A glutamate on a helix of thiamine-phosphate synthase, from an unclassified Candidatus Micrarchaeota organism, sits at the heart of this binding site. The starting nanobody wraps its CDR2 loop around that residue, while CDR1 and CDR3 meet the surface nearby.

Target sequence: MSKKPMFKHAFYFISDSTITDICAIEQAKEACKNELFAFQYREKGKCMDEMIAGAKGIAAVCRKSKVPFIVNDSLEVALAVDAGGLHIGQTDVEYAIARKHLGNDKIIGVTANSVKDAEKAVALGADYIAAAPIFKTATKKDAGDAKGIAFARGVAEIAKGAGMPVVGIGGITLENAYSVLGAGVFTVCAISASLRDGRIKETVSRFNEIIKSK

Starting nanobody: QVQLVESGGGLVQTGGSLRLSCAASGRISGVSALGWFRQAPGKEREFVSSIFRLVDVAFYANSVKGRFTISRDNAKNTVYLQMNSLKAEDTAVYYCAALEGSGLNPMPEEDYDYWGQGTQVTVSS

Folding the sequences together gives this model.
Amino acid sequence: MSKKPMFKHAFYFISDSTITDICAIEQAKEACKNELFAFQYREKGKCMDEMIAGAKGIAAVCRKSKVPFIVNDSLEVALAVDAGGLHIGQTDVEYAIARKHLGNDKIIGVTANSVKDAEKAVALGADYIAAAPIFKTATKKDAGDAKGIAFARGVAEIAKGAGMPVVGIGGITLENAYSVLGAGVFTVCAISASLRDGRIKETVSRFNEIIKSK
Amino acid sequence: QVQLVESGGGLVQTGGSLRLSCAASGRISGVSALGWFRQAPGKEREFVSSIFRLVDVAFYANSVKGRFTISRDNAKNTVYLQMNSLKAEDTAVYYCAALEGSGLNPMPEEDYDYWGQGTQVTVSS
């Protein structure tokens, strides 16, 4: 049996310290009051030592709540804090390095910006795909052009045969999440919408209601 | 804002051993990896070995795997390259380099931000 957790049909939370005054560990404490698919630590502008210190605190919160803890981009941070997994971009080299050093029991998620990226992610054996961006977003400057619901459906169809979860991300709100889920994705992620009014626990709960109704 | 000083180069016979040291100073908290590169006369600089600063994970060029060992002493902010079974092809100037920020692959030289002045290693028959 794999030591990886079964993913819950629940919201995927990604921290962002640039769009709220709530620090990343408080974001984790509030988000983890709900069921989550995972919590991803995403931190820009901190030095390596600060990122590791922050990640250790958040990893403890996620461990107590039995939420998979995912580090964005940094293999060193993920290794140093024994994270549940790592989220990376779309290169075969990045995946091979990450898998070699994390081993088979850790989660590796990858971003797909096209259906071709999704096919590659399945072939590599990623643990989940983030289909991005679904709608227009300003939250990630490098997100590119919105791909729409047809893209989300295409990625979901490709991943279905492998039983691989797909996470829809990019411009998702409480108002449009149902349409993304209707395309066949496993869950959704919404950075700006989950942080905007500082009511993280309540907003995640509302996303979870939508996710469970599909 | 990171300074790197190499030492330990010199002349050694084929089959011999040498240990290089690289002392790092300055703003080390931003460094994720330290590495060794080398440049033989008339050749492009090439990757030799690197190690993450905060976890014990190291990378090696195929040409040195099994013969060279990278290690670090974080109390001294120093990285070492133990070079065994040296060959004439190992003759080069060896450079220490530091990678600032996060990275998944600390082998490409174009990602490294700080460089030492280099130390000469000469392997003779």
């Amino acid at each position: 049996m794999s030591k990886k957790p079964m993913f819950k049909h629940a919201f995927y939370f990604i921290s962002d310290s640039t769009i709220t005054d709530i620090c990343a560990i408080e974001q984790a404490k509030e988000a983890c009051k709900n069921e989550l698919f995972a919590f991803q630590y995403r931190e820009k502008g901190k030095c390596m030592d600060e990122m590791i210190a922050g990640a250790k605190g958040i990893a403890a919160v996620c461990r107590k709540s039995k939420v998979p803890f995912i580090v964005n981009d940094s293999l060193e941070v993920a290794l140093a804090v024994d994270a549940g997994g790592l989220h990376i971009g779309q290169t075969d080299v990045e995946y091979a390095i990450a898998r070699k050093h994390l081993g088979n029991d850790k989660i590796i998620g990858v971003t797909a910006n096209s259906v071709k990226d999704a096919e590659k992610a399945v072939a590599l054996g990623a643990d989940y795909i983030a289909a991005a961006p679904i709608f227009k977003t300003a939250t990630k400057k490098d997100a590119g052009d919105a791909k729409g619901i047809a893209f989300a459906r295409g990625v979901a169809e490709i991943a279905k045969g492998a039983g691989m979860p797909v996470v829809g991300i990019g411009g998702i709100t409480l108002e449009n999440a149902y349409s993304v889920l209707g395309a066949g994705v496993f869950t959704v992620c919404a950075i700006s919408a989950s942080l905007r009014d500082g009511r993280i626990k309540e907003t995640v709960s509302r996303f979870n209601e939508i996710i469970k109704s599909k | 804002q990171v300074q790197l000083v190499e030492s330990g180069g010199g002349l050694v016979q084929t089959g011999g051993s040498l240990r290089l040291s690289c002392a790092a100073s300055g703003r080390i908290s931003g460094v994720s990896a330290l590495g060794w590169f080398r440049q033989a006369p008339g050749k492009e600089r090439e990757f030799v070995s690197s190690i993450f600063r905060l976890v014990d994970v190291a990378f090696y060029a195929n040409s040195v795997k099994g013969r060279f060992t990278i290690s670090r002493d974080n109390a001294k902010n120093t990285v070492y390259l133990q070079m065994n079974s040296l060959k004439a092809e190992d003759t080069a100037v060896y450079y220490c380099a530091a990678l600032e920020g996060s990275g998944l692959n600390p082998m490409p030289e174009e990602d490294y931000d700080y460089w030492g002045q280099g130390t000469q290693v000469t392997v003779s028959s």

The glutamate is the target's Glu76; numbering runs sequentially along each chain, with no antibody scheme. Every structure and outcome here is a computed prediction, with nothing measured in a lab. Each candidate changes the baseline, meaning the best design so far.

## Candidate 1: G30H

With G30H in CDR1, the modelled interface improves. The glycine only grazed the target's Cys47 and Met48, whereas histidine rests against Cys47, and the binder's Ser102 also gains contact with Met48. A side chain here probably covers loop surface that glycine leaves bare. His30 joins the baseline.

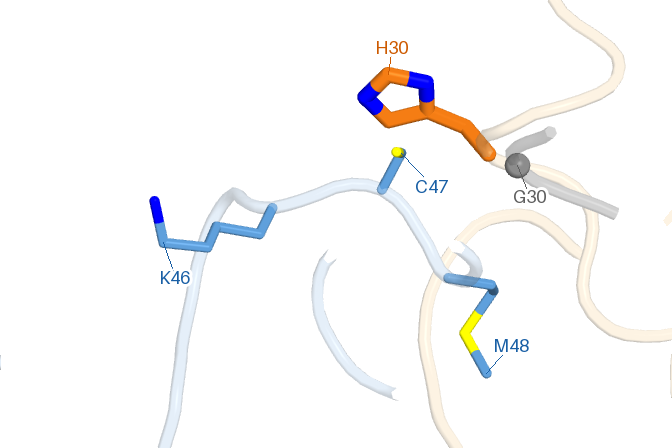
G30H beside target Lys46, Cys47 and Met48, with the old side chain in gray, the new one in orange and target residues in blue. Dashes in these pictures mark polar contacts in a single prediction; the text counts only contacts that most of the models share.

## Candidate 2: G103L

G103L in CDR3 leaves predicted binding about the same. Like glycine, leucine only brushes the target's Asp73 and Ser74, adding a light touch on Leu75. Neighboring contacts shuffle, but the larger side chain seems to find nothing to fill. The baseline keeps Gly103.

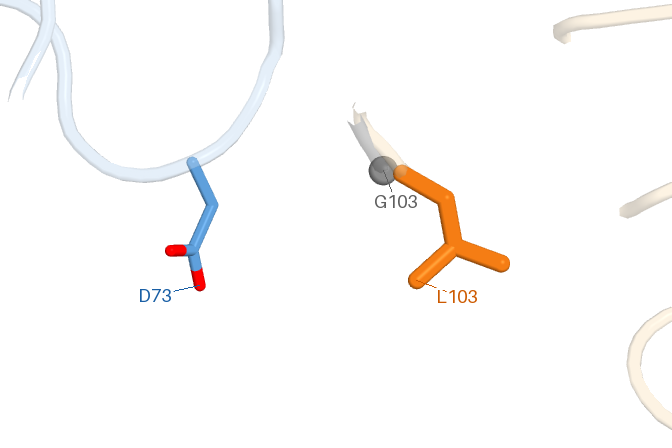
G103L near target Asp73.

## Candidate 3: F52P

The CDR2 change F52P is strongly disfavored by the calculation. Phenylalanine lies against the target's Leu75 and Glu76, and with proline there is no reliable model of the complex to inspect. Proline removes the aromatic surface and restricts the backbone, either of which could matter. Phe52 stays.

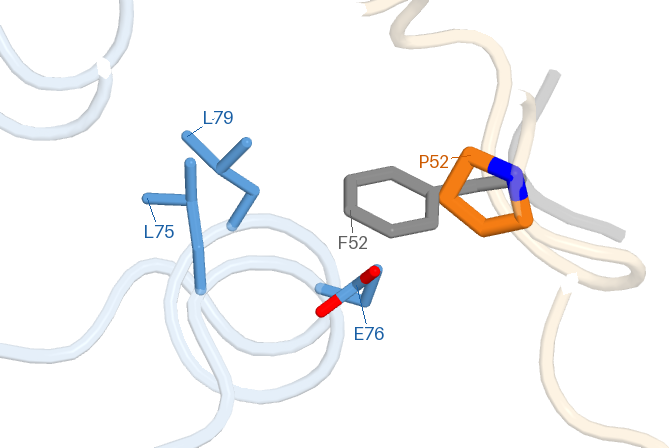
F52P with target Leu75, Glu76 and Leu79.

## Candidate 4: R53S

Predicted binding is weaker with R53S, also in CDR2. Arginine forms a salt bridge with the target's Asp49 and a backbone hydrogen bond to Glu76. Serine keeps only the backbone bond, and the binder's Ser29 slips off target Cys47. The missing charge pair is the likely cost, and the change is dropped.

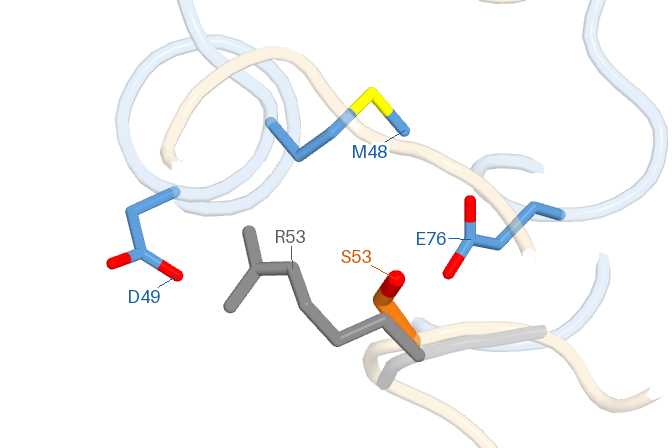
R53S with target Met48, Asp49 and Glu76.

## Candidate 5: S102T

S102T in CDR3 makes little difference to the modelled interface. Serine touches the target's Met48 and Met51, while threonine touches Met51 and Ser74. The extra methyl group appears to trade one contact for another, so the baseline stands.

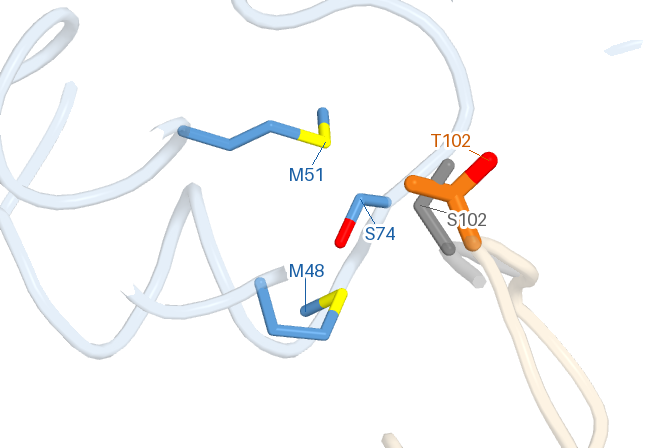
S102T among target Met48, Met51 and Ser74.

## Candidate 6: F52R

With F52R, the modelled interface deteriorates sharply. The phenyl ring that covered target Leu75 and Glu76 is gone, and the nanobody can no longer be placed with confidence. Arginine might look like a partner for the glutamate, but this result and the proline one suggest that the position depends on nonpolar packing. Phe52 is retained.

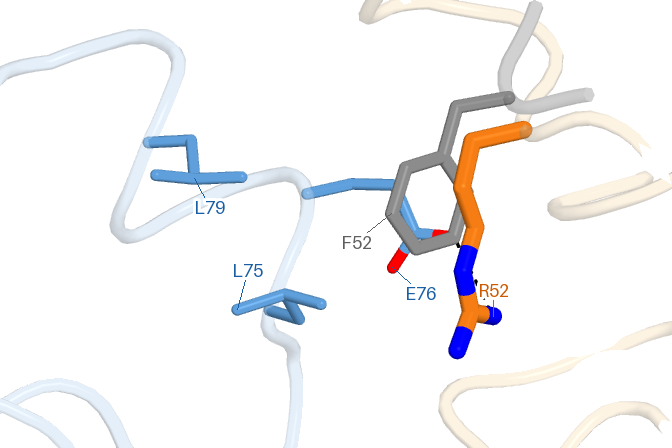
F52R with target Leu75, Glu76 and Leu79.

## Candidate 7: R53E

The calculation disfavors R53E. Glutamate preserves the backbone bond to target Glu76 but replaces the salt bridge with a like charge near Asp49. The binder's Ser29 and Ser32 lose their hold on the target's Cys47 and Met48 region, and new contacts from binder Leu54 and Asn105 apparently fail to compensate. Arg53 remains.

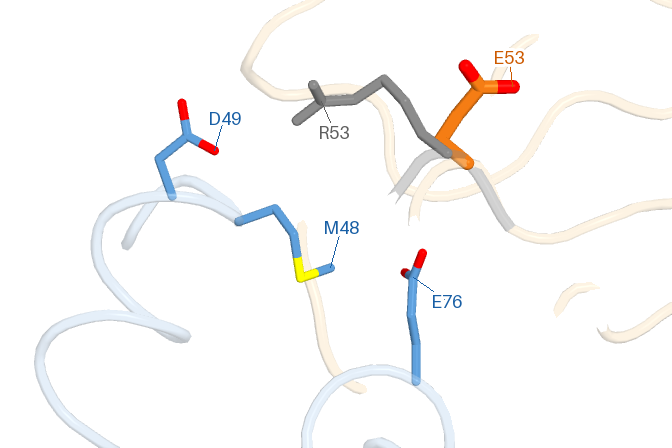
R53E with target Met48, Asp49 and Glu76.

## Candidate 8: S102F

S102F makes predicted binding weaker. Serine fits against the target's Met48 and Met51, but the phenylalanine version yields no trustworthy arrangement, so its contacts are unknown. Since threonine is tolerated, the ring may simply be too large for the space. The change is set aside.

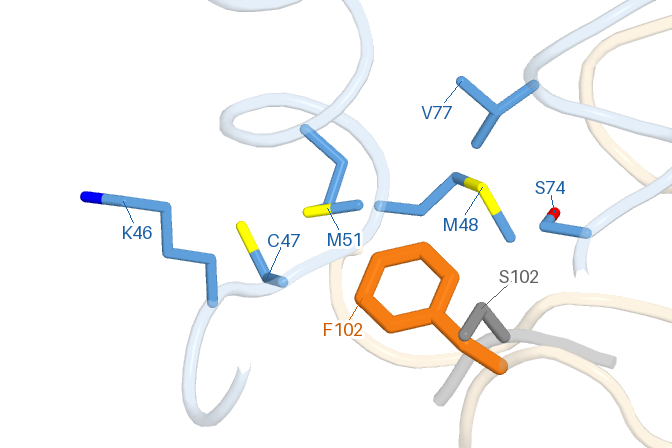
S102F with nearby target residues, including Met48, Met51, Ser74 and Val77.

## Candidate 9: S102G

S102G is favored by the calculation. Glycine gives up serine's packing on the two target methionines and only skims Met48, but the binder's Ser32 gains a hydrogen bond to target Glu76. Removing the side chain may let the loops settle more comfortably, consistent with a tight spot that accepts threonine but not phenylalanine. Gly102 is carried forward.

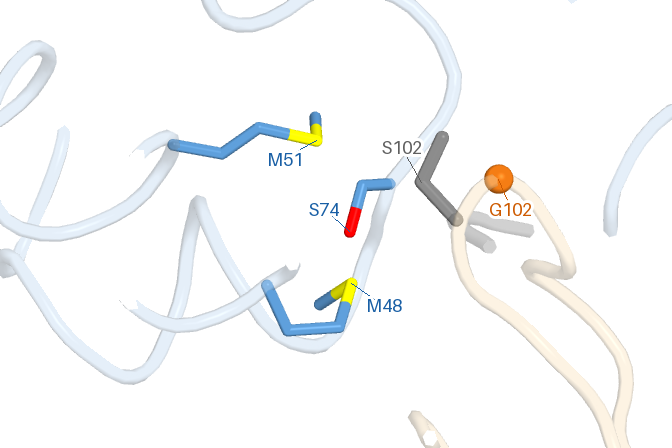
S102G among target Met48, Met51 and Ser74.

## Candidate 10: R53D

Predicted binding is much weaker with R53D. Arginine's salt bridge to target Asp49 is no longer possible, and no dependable structure emerges. Serine, glutamate and aspartate all remove the positive charge; aspartate may do extra harm by holding a negative one close to the backbone, near the target's Asp49 and Glu76. The baseline keeps arginine.

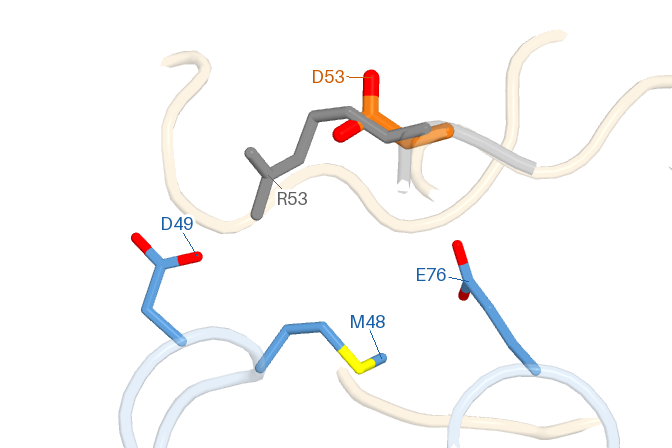
R53D with target Met48, Asp49 and Glu76.

## Candidate 11: L54Y

With L54Y in CDR2, the modelled interface improves greatly. Tyrosine keeps leucine's contacts with target Met48, Ile52 and Glu76, including the backbone bond to Glu76, and adds both packing and a hydrogen bond with Asp49. A ring tipped with a hydroxyl seems well suited to this greasy patch with an acidic edge. The gain comes even though the binder's Arg53 loses its salt bridge to Asp49. Tyr54 enters the baseline.

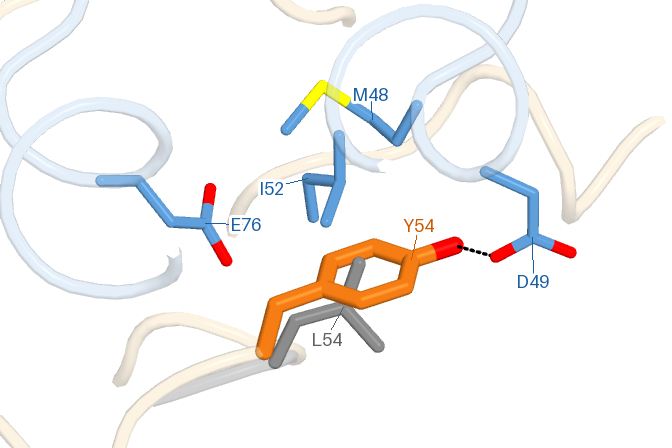
L54Y with target Met48, Asp49, Ile52 and Glu76.

## Candidate 12: F59M

F59M, further along CDR2, makes the modelled interface deteriorate substantially. Phenylalanine spans the target's Ile97 and His101, whereas methionine reaches only Ile97. A flexible chain is probably a poor substitute for a flat ring against this helix, despite a new hydrogen bond from binder His30 to the backbone of target Cys47. Phe59 stays.

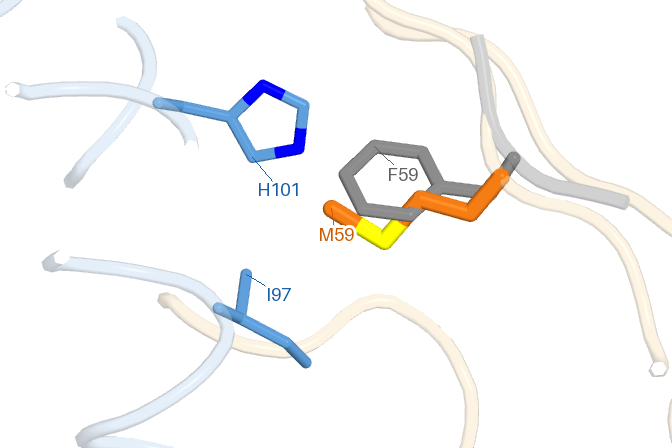
F59M beside target Ile97 and His101.

## Candidate 13: L104I

Predicted binding is stronger with L104I in CDR3. In the baseline, leucine leans on the target's Glu94. Isoleucine keeps that contact and nestles among Asp73, Leu75, Leu86, Ile88 and Ile97, while binder Gly103 gains a backbone-to-backbone hydrogen bond with Asp73. Branching nearer the backbone seems to fit this largely hydrophobic pocket better. The binder's Phe59 loses touch with target His101, so that contact alone may not explain the F59M result. Ile104 is kept.

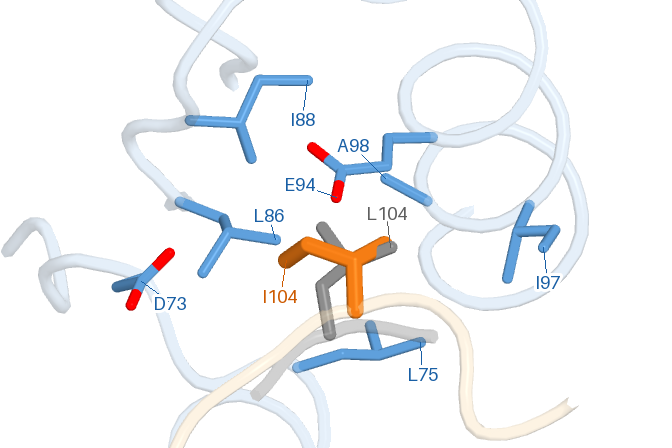
L104I among target residues including Asp73, Leu75, Leu86, Ile88, Glu94 and Ile97.

## Candidate 14: V57N

V57N in CDR2 is disfavored by the calculation. Valine sits against the target's His101; asparagine hydrogen bonds to it and touches Leu79, and binder Phe59 regains its contact with His101. These gains do not explain the decline. Possible costs are the partial burial of a polar amide and a new close approach between binder Lys65 and target Lys100, both positive. Val57 remains.

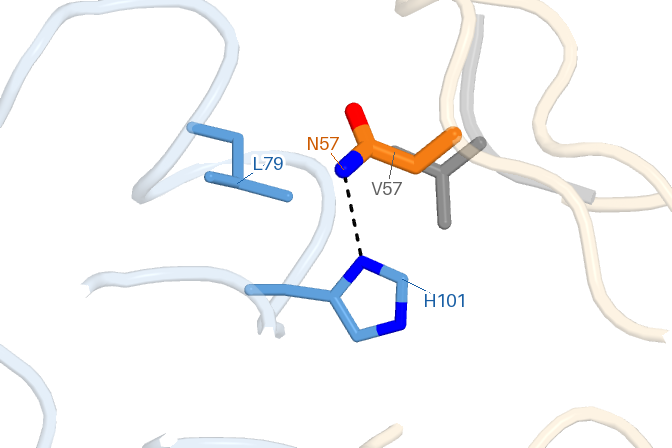
V57N with target Leu79 and His101.

## Candidate 15: G103H

G103H leaves the modelled interface about level with the baseline. Glycine's backbone hydrogen bonds to the backbones of target Asp73 and Leu75, and histidine keeps only the Leu75 bond. As with leucine, a side chain here seems tolerated without adding anything, and the change is not adopted.

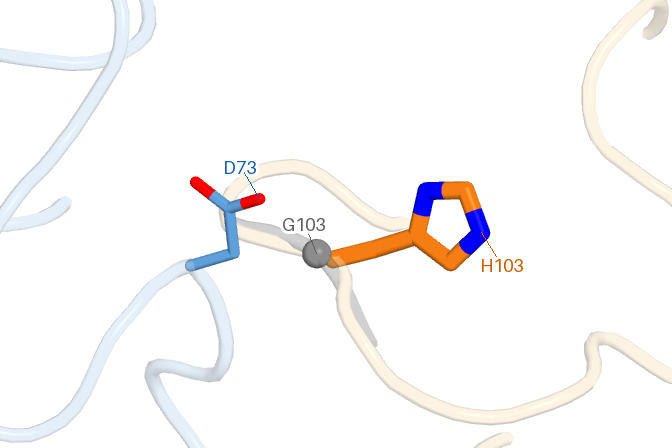
G103H near target Asp73.

## What this target wants

The best design carries G30H+L54Y+S102G+L104I. Its interface is confidently modelled, and its predicted binding is much stronger than that of the starting nanobody.

Final sequence: QVQLVESGGGLVQTGGSLRLSCAASGRISHVSALGWFRQAPGKEREFVSSIFRYVDVAFYANSVKGRFTISRDNAKNTVYLQMNSLKAEDTAVYYCAALEGGGINPMPEEDYDYWGQGTQVTVSS

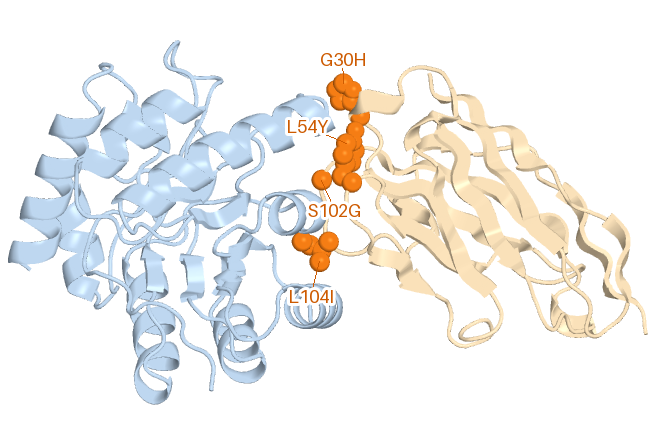
The final complex, with the target in pale blue, the binder in pale orange and side chains that differ from the start as orange spheres.

The predictions favor a CDR2 that holds the target's Glu76 helix through packing and backbone hydrogen bonds. On the binder, that means phenylalanine at 52 and, at 54, a tyrosine that covers target Met48 and Ile52 while bonding to Asp49. Binder Val55 also lies on the Glu76 helix but is never varied. Arginine is preferred at 53, though its alternatives all precede Tyr54 and the loss of the salt bridge.

Along the target's Ile97 and His101 helix, the calculation prefers the binder's nonpolar Val57 and aromatic Phe59. In CDR3 it favors glycine at 102 and isoleucine in the hydrophobic pocket at 104, while position 103 contributes through its backbone. In CDR1, His30 adds contact with target Cys47.

The predictions argue against replacing the rings at binder positions 52 and 59, putting serine or an acid at 53, introducing a polar amide at 57, or crowding 102 with a bulky side chain.